# Reshaping a Nanobody Interface on an Enterobacterial Lysozyme

The target is a lysozyme from Enterobacteriaceae, possibly shown as a single domain. Lysozymes cut the sugar chains of bacterial cell walls.

Target sequence: MPHISSRFSSACIAFIKQWQGLSLEKYRDRQGNWVIGYGHMLTPDETLTFITPDQAEAFLLDDLNSCDMLLQNCLPELNDRFQRETLIALMFSIGHQRFYH

The binder is a nanobody, a single antibody domain that makes most of its contacts through three loops, CDR1, CDR2 and CDR3. Numbering runs sequentially along each chain as shown, not by an antibody scheme.

Starting binder sequence: QVQLQESGGGLVQPGGSLRLSCAASGLTFGIKIMSWYRQAPGKERELVATTLLGFDYAQYADSVKGRFTISRDNAKNTVSLQMNSLKPEDTAVYYCNLKILPGTSADEYWGQGTQVTVSS

## The Site and the Starting Interface

The site is largely greasy. Target helices offer Leu70, Cys74, Leu87, Leu90, Met91 and Ile94, and a neighboring loop adds Leu75, Glu77 and Leu78. Polar groups, among them Gln83 and His96, lie among them.

In the starting model, CDR1 placed Phe29 against the target's Ile94, Ile31 against Leu87, Leu90 and Met91, and Ile33 against Cys74 and Leu75. In CDR2, Leu52 met Leu75, Phe55 met Leu87, Tyr57 met Leu75 and Leu78, and Gln59 met Glu77. In CDR3, Leu101 reached Leu70, Cys74 and Met91.

Every structure and every verdict below is a model's estimate of the interface; nothing was measured at the bench. Each variant was compared with the baseline, the best design up to that point.

## I33K + T50K

Under I33K + T50K, binding to the target was predicted to be far worse, so the baseline stayed as it was. Ile33 had rested on the target's Cys74 and Leu75, and Thr50 had grazed Leu75. With lysine at both positions, the model offered no trustworthy placement for either side chain. A likely reason is that two positive charges were poorly suited to so nonpolar a patch, though the pair cannot be separated.

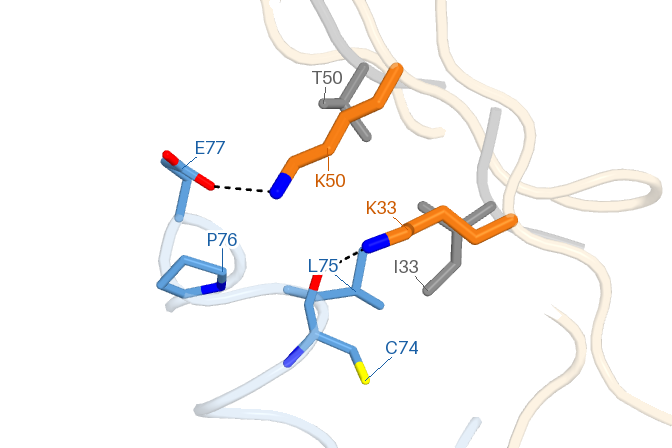
I33K + T50K near the target's Cys74, Leu75, Pro76 and Glu77, with the old side chains in gray, the new ones in orange and the target's residues in blue. Dashes in these pictures mark polar contacts in a single prediction; a bond that most other predictions lack is treated as absent in the text.

## G103D

Assessed with G103D, the binder was predicted to outperform the baseline, and Asp103 was carried forward. Gly103, in CDR3, had only brushed the target's Leu70, Met91 and Gly95. Asp103 made no lasting contact of its own in this model, so the contacts do not explain the gain.

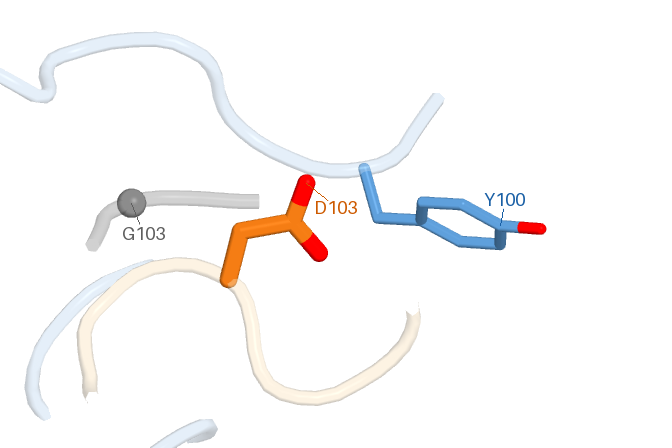
G103D, with the old binder laid onto the new pose, near the target's Tyr100.

## I33Y + L101W

Following I33Y + L101W, the target was expected to be bound far worse than by the baseline, which was kept. Ile33 had covered the target's Cys74 and Leu75, while Leu101 had covered Cys74 and Met91. Neither aromatic replacement was placed reliably. Both are larger than the residues they replaced, and a crowded pocket may have had no room for them; which one did more harm is unknown.

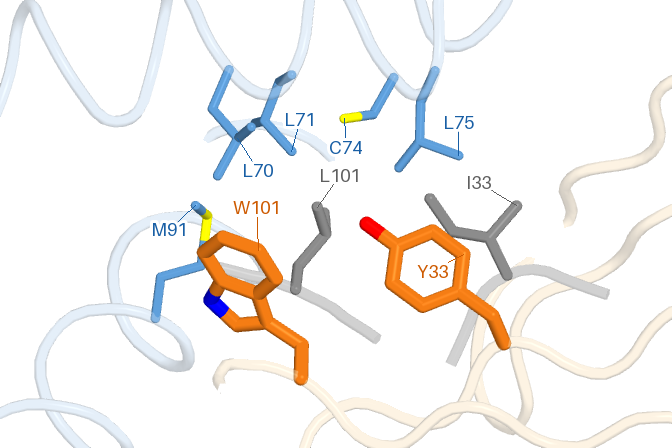
I33Y + L101W near the target's Leu70, Leu71, Cys74, Leu75 and Met91.

## A106F

Binding of the binder after A106F was predicted to be far worse than that of the baseline, and Ala106 was retained. This CDR3 residue had no lasting contact with the target, and neither did its phenylalanine replacement. The binder's modelled pose shifted nonetheless. The added bulk may have disturbed the loop instead of adding a useful contact.

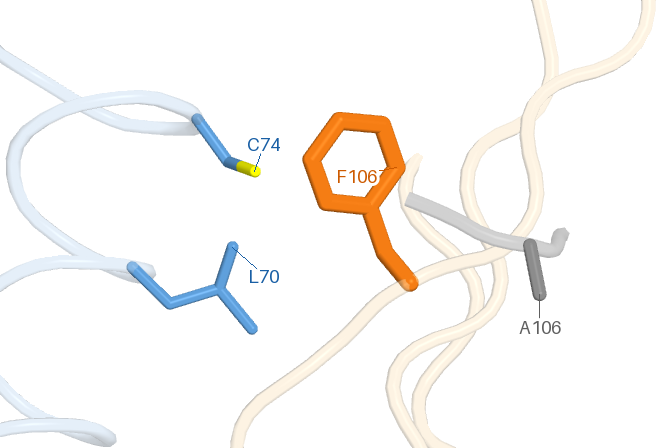
A106F, with the old binder laid onto the new pose, near the target's Leu70 and Cys74.

## L101V

In the event of L101V, affinity for the target would probably decrease sharply, and Leu101 stayed. The leucine had been in contact with the target's Cys74 and Met91; the valine had no dependable placement. Valine is equally greasy but shorter, so lost reach is a plausible cause. Because this mutation was made alone, the predicted loss belongs to it.

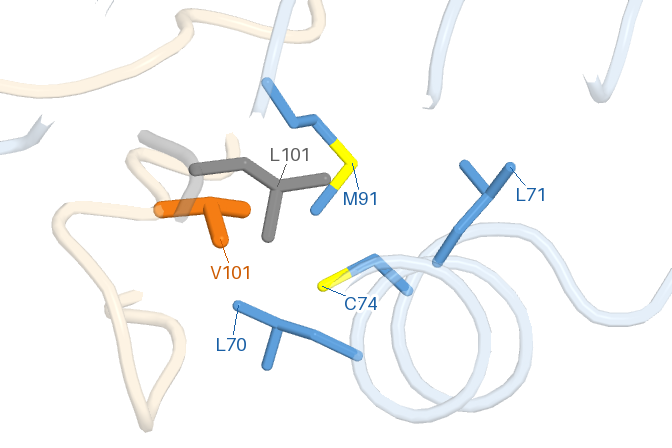
L101V near the target's Leu70, Leu71, Cys74 and Met91.

## T50E

Under T50E, binding to the target was predicted to be worse, and the baseline was unchanged. Thr50, in CDR2, had lightly touched the target's Leu75. Glu50 lightly touched Cys74 and Leu75, so contact was not lost. The likelier problem is a charge set beside nonpolar neighbors without a partner to satisfy it.

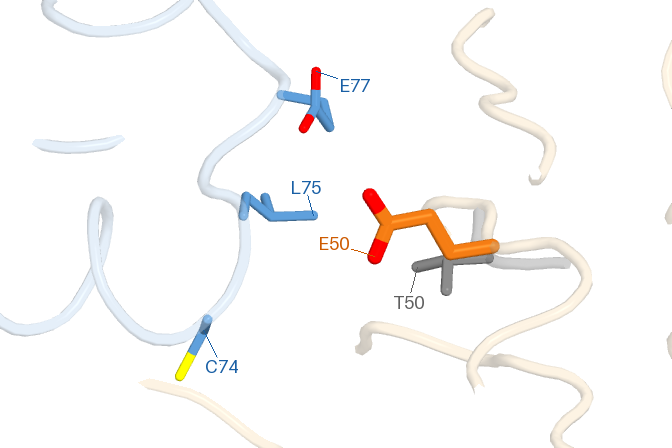
T50E near the target's Cys74, Leu75 and Glu77.

## I31V + P102N

Assessed with I31V + P102N, the binder was predicted to outperform the baseline, and both mutations were carried forward. Val31 kept Ile31's contacts with the target's Leu87, Leu90 and Met91. At position 102, proline had rested on Met91, whereas asparagine only skimmed Leu70, Met91 and Ile94.

The clearer gains were nearby: Leu101 reached Leu71, and Asp103 contacted Phe92 and formed a backbone-to-backbone hydrogen bond with Met91. Replacing the rigid proline may have let CDR3 settle more closely, but the pair was tested only together.

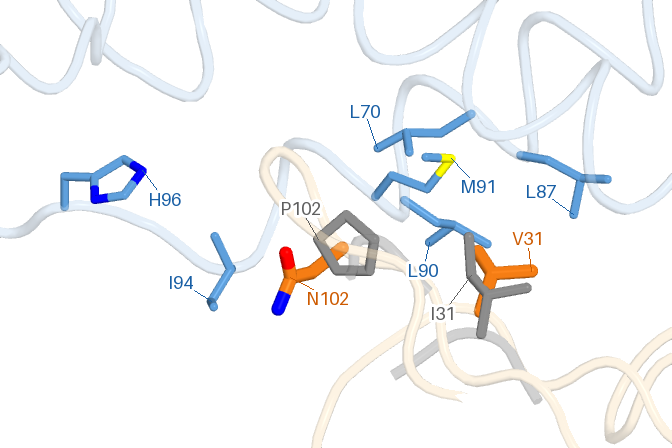
I31V + P102N near the target's Leu70, Leu87, Leu90, Met91, Ile94 and His96.

## F29Y + Y57E

Following F29Y + Y57E, the target was expected to be bound far worse than by the baseline, which remained in place. Phe29 had lain against the target's Ser93 and Ile94; Tyr29 kept Ile94 and gained a hydrogen bond to Gln97. Tyr57 had covered Leu75 and Leu78, but Glu57 exchanged them for a hydrogen bond to Gln83.

Elsewhere, Ile33 lost Cys74 and Phe55 lost Leu87, while Leu47 gained contact with Glu77. Replacing a broad aromatic ring with a charge beside two leucines probably cost more than the new hydrogen bonds returned.

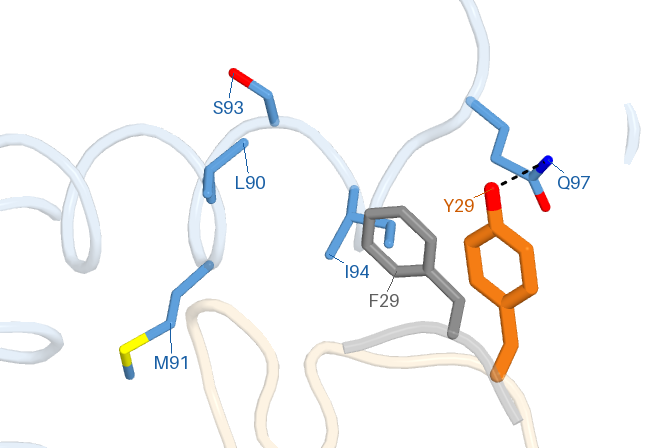
F29Y near the target's Leu90, Met91, Ser93, Ile94 and Gln97.

## L52W + S105L

Binding of the binder after L52W + S105L was predicted to be far worse than that of the baseline, so neither mutation was kept. Leu52 had touched the target's Leu75 and Leu87; Trp52 kept Leu87 but exchanged Leu75 for Gln83. At position 105, leucine grazed Leu70 just as serine had.

The pose shifted, and Ile33, Phe55 and Leu101 each lost a contact with the target's Cys74, Leu87 and Leu71, respectively. New contacts from Phe29, Ile33 and Tyr57 did not compensate. Tryptophan's size may have forced the shift, though the added leucine cannot be excluded.

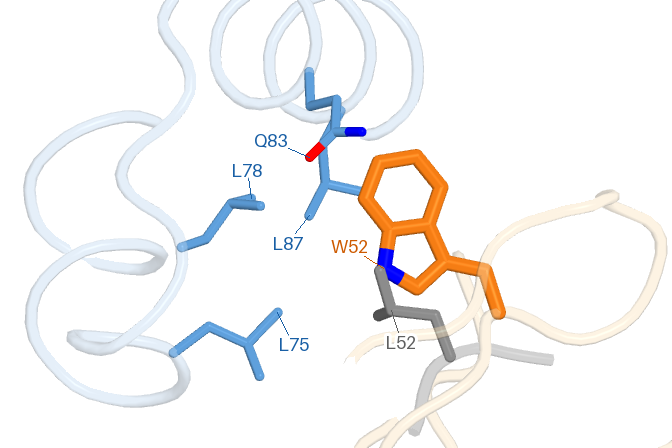
L52W near the target's Leu75, Leu78, Gln83 and Leu87.

## T104S

In the event of T104S, affinity for the target would probably decrease, and Thr104 was retained. Threonine had brushed the target's Met41 and Leu70; serine brushed only Leu70. Leu52, in another loop, also lost its contact with Leu87. Serine lacks threonine's methyl group, and that small loss of nonpolar surface may have mattered.

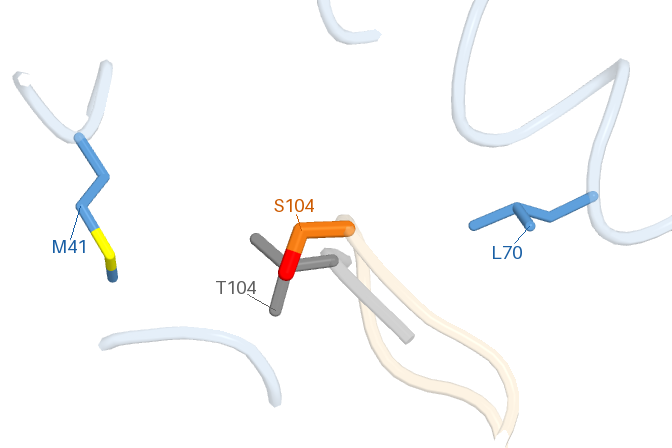
T104S near the target's Met41 and Leu70.

## L101F + D103G

Under L101F + D103G, binding to the target was predicted to be far worse, and the baseline was left alone. Phe101 still contacted Cys74 and Met91 but exchanged Leu71 for Leu70. Asp103 had held a backbone hydrogen bond with the target's Met91, a hydrogen bond to His96 and contact with Phe92; Gly103 merely grazed Met91. Val31 also lost Leu87. Removing the acidic side chain removed any chance of its pairing with His96, a probable part of the loss.

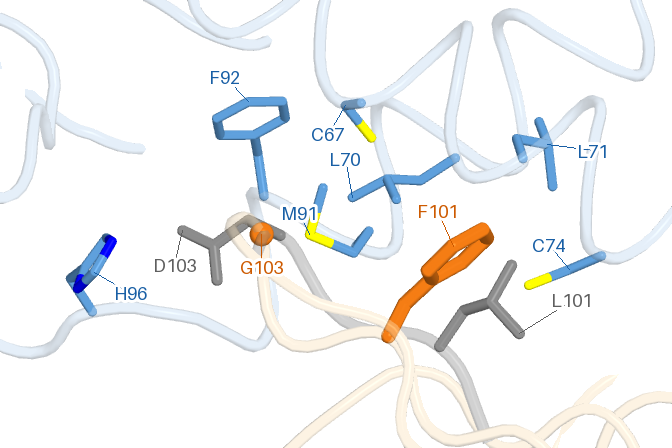
L101F + D103G near the target's Cys67, Leu70, Leu71, Cys74, Met91, Phe92 and His96.

## Y57N + L101F

Assessed with Y57N + L101F, the binder was predicted to fall far short of the baseline, which stood. Tyr57 had covered the target's Leu75 and Leu78, and Leu101 had covered Leu71, Cys74 and Met91. Neither replacement was placed with confidence. Asparagine is smaller and more polar than tyrosine, a poor exchange beside leucines, but the shares of the two mutations remain unresolved.

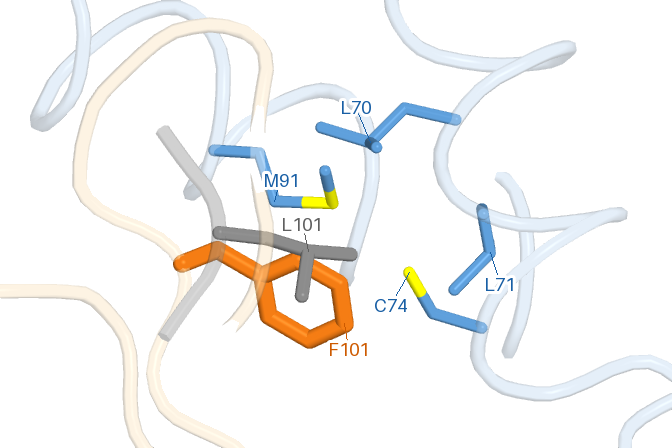
L101F near the target's Leu70, Leu71, Cys74 and Met91.

## F29Y + I33V

Following F29Y + I33V, the target was expected to be bound about as well as by the baseline, and neither mutation was adopted. Tyr29 only skimmed Ile94, where Phe29 had rested on Ser93 and Ile94. Val33 kept the target's Leu75 but lost Cys74. Valine preserved the greasy character of position 33, which may be why the trimmed contacts cost little.

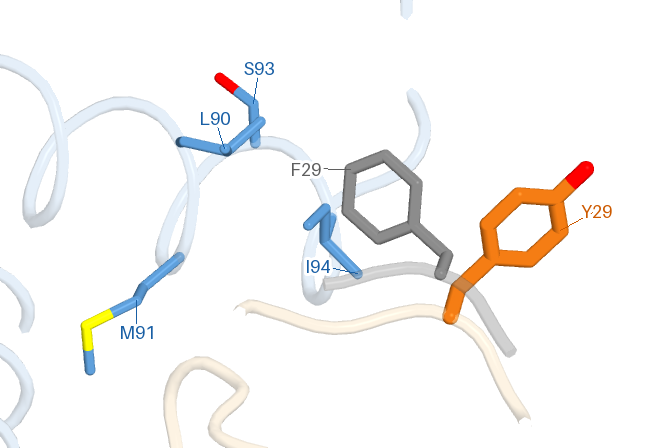
F29Y near the target's Leu90, Met91, Ser93 and Ile94.

## F29L + N102V

Binding of the binder after F29L + N102V was predicted to be better than that of the baseline, and both mutations were carried forward. Leu29 made a lighter contact with Ile94 than Phe29 had. Val102, by contrast, settled firmly on Ile94, where Asn102 had only skimmed the surface.

Leu101 added Leu70 and Thr104 added Ser66, while Asp103 lost Phe92. A nonpolar side chain at 102 suits Ile94 better than a polar one, a plausible source of the gain, although position 29 changed too.

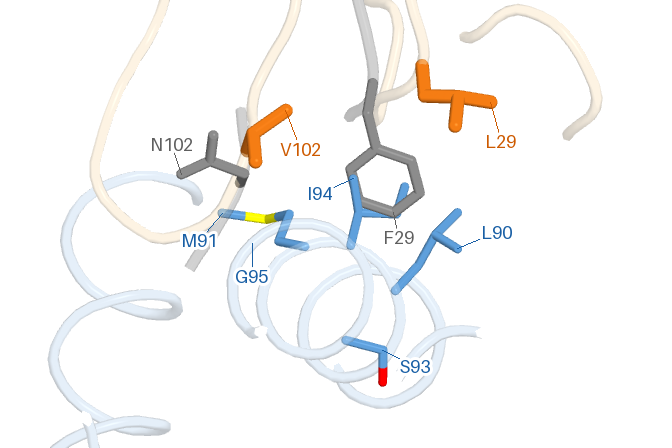
F29L + N102V near the target's Leu90, Met91, Ser93, Ile94 and Gly95.

## G30D + L101H

In the event of G30D + L101H, affinity for the target would probably decrease sharply, so the baseline was kept. Gly30 had brushed the target's Ile94, and Leu101 had filled the space among Leu70, Leu71, Cys74 and Met91. Neither new side chain was placed reliably. Polar histidine was probably a poor substitute for leucine there, but the added aspartate may also have contributed.

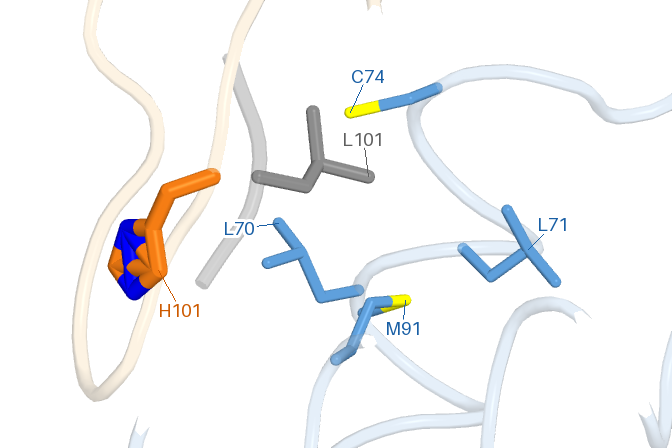
L101H, with the variant laid onto the earlier design's pose, near the target's Leu70, Leu71, Cys74 and Met91.

## D103E + S105N

Under D103E + S105N, binding to the target was predicted to be worse, and both mutations were dropped. Glu103 kept Asp103's hydrogen bonds to Met91 and His96 and also touched Phe92. Asn105 grazed Leu70 as Ser105 had. Ala106 gained Leu70, but Leu101 lost Leu71. These contacts do not clearly explain the decline; the longer acidic side chain may have fitted less comfortably.

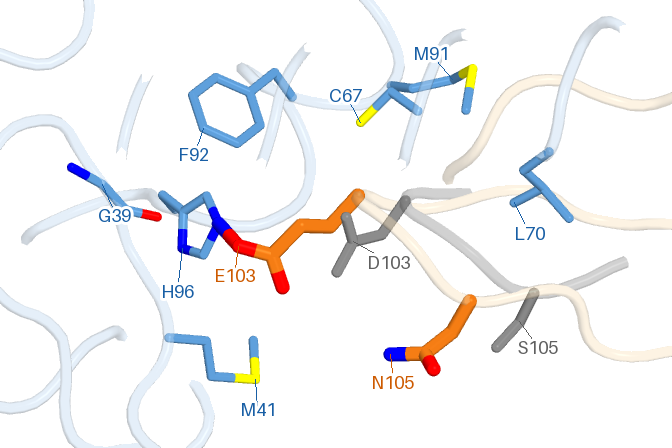
D103E + S105N near the target's Gly39, Met41, Cys67, Leu70, Met91, Phe92 and His96.

## The Final Design

The overall best was the baseline carrying F29L, I31V, P102V and G103D relative to the start. It was predicted to bind far better than the starting design, with a confidently modelled interface.

Final binder sequence: QVQLQESGGGLVQPGGSLRLSCAASGLTLGVKIMSWYRQAPGKERELVATTLLGFDYAQYADSVKGRFTISRDNAKNTVSLQMNSLKPEDTAVYYCNLKILVDTSADEYWGQGTQVTVSS

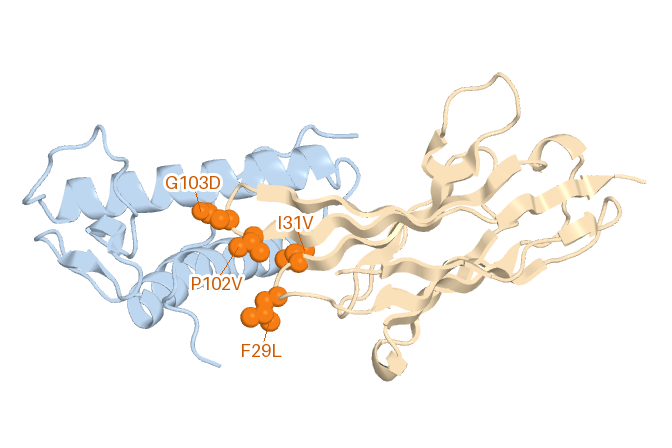
The whole final complex, with the target in pale blue, the binder in pale orange and the side chains that differ from the start as orange spheres.

## What This Target Wants from a Binder

The predictions favor a greasy core with a few well-placed polar contacts. Leu101 is its center, set among the target's Leu70, Leu71, Cys74 and Met91. Valine alone was predicted to be far worse there, and phenylalanine, tryptophan and histidine fared as badly in combinations. Leucine is the side chain to keep.

Around it, position 31 accepts valine against Leu87, Leu90 and Met91. Position 33 favors a mid-sized nonpolar residue: valine appeared tolerable, while the variants with lysine or tyrosine did poorly. Tyr57 is best left covering Leu75 and Leu78, and Leu52 against Leu75 and Leu87, though their replacements were tested only in pairs. Valine at 102 suits Ile94, with some doubt because position 29 changed alongside it.

At position 103, aspartate is favored. It improved the prediction on its own, and in the final model it bonds with Met91 through the backbone and also with His96. Thr104 is worth keeping, since even serine was predicted to be worse.

The features to avoid are charge at position 50, bulk at position 106 and polar replacements facing the leucines. A new hydrogen bond is not enough if it costs the greasy contacts around it.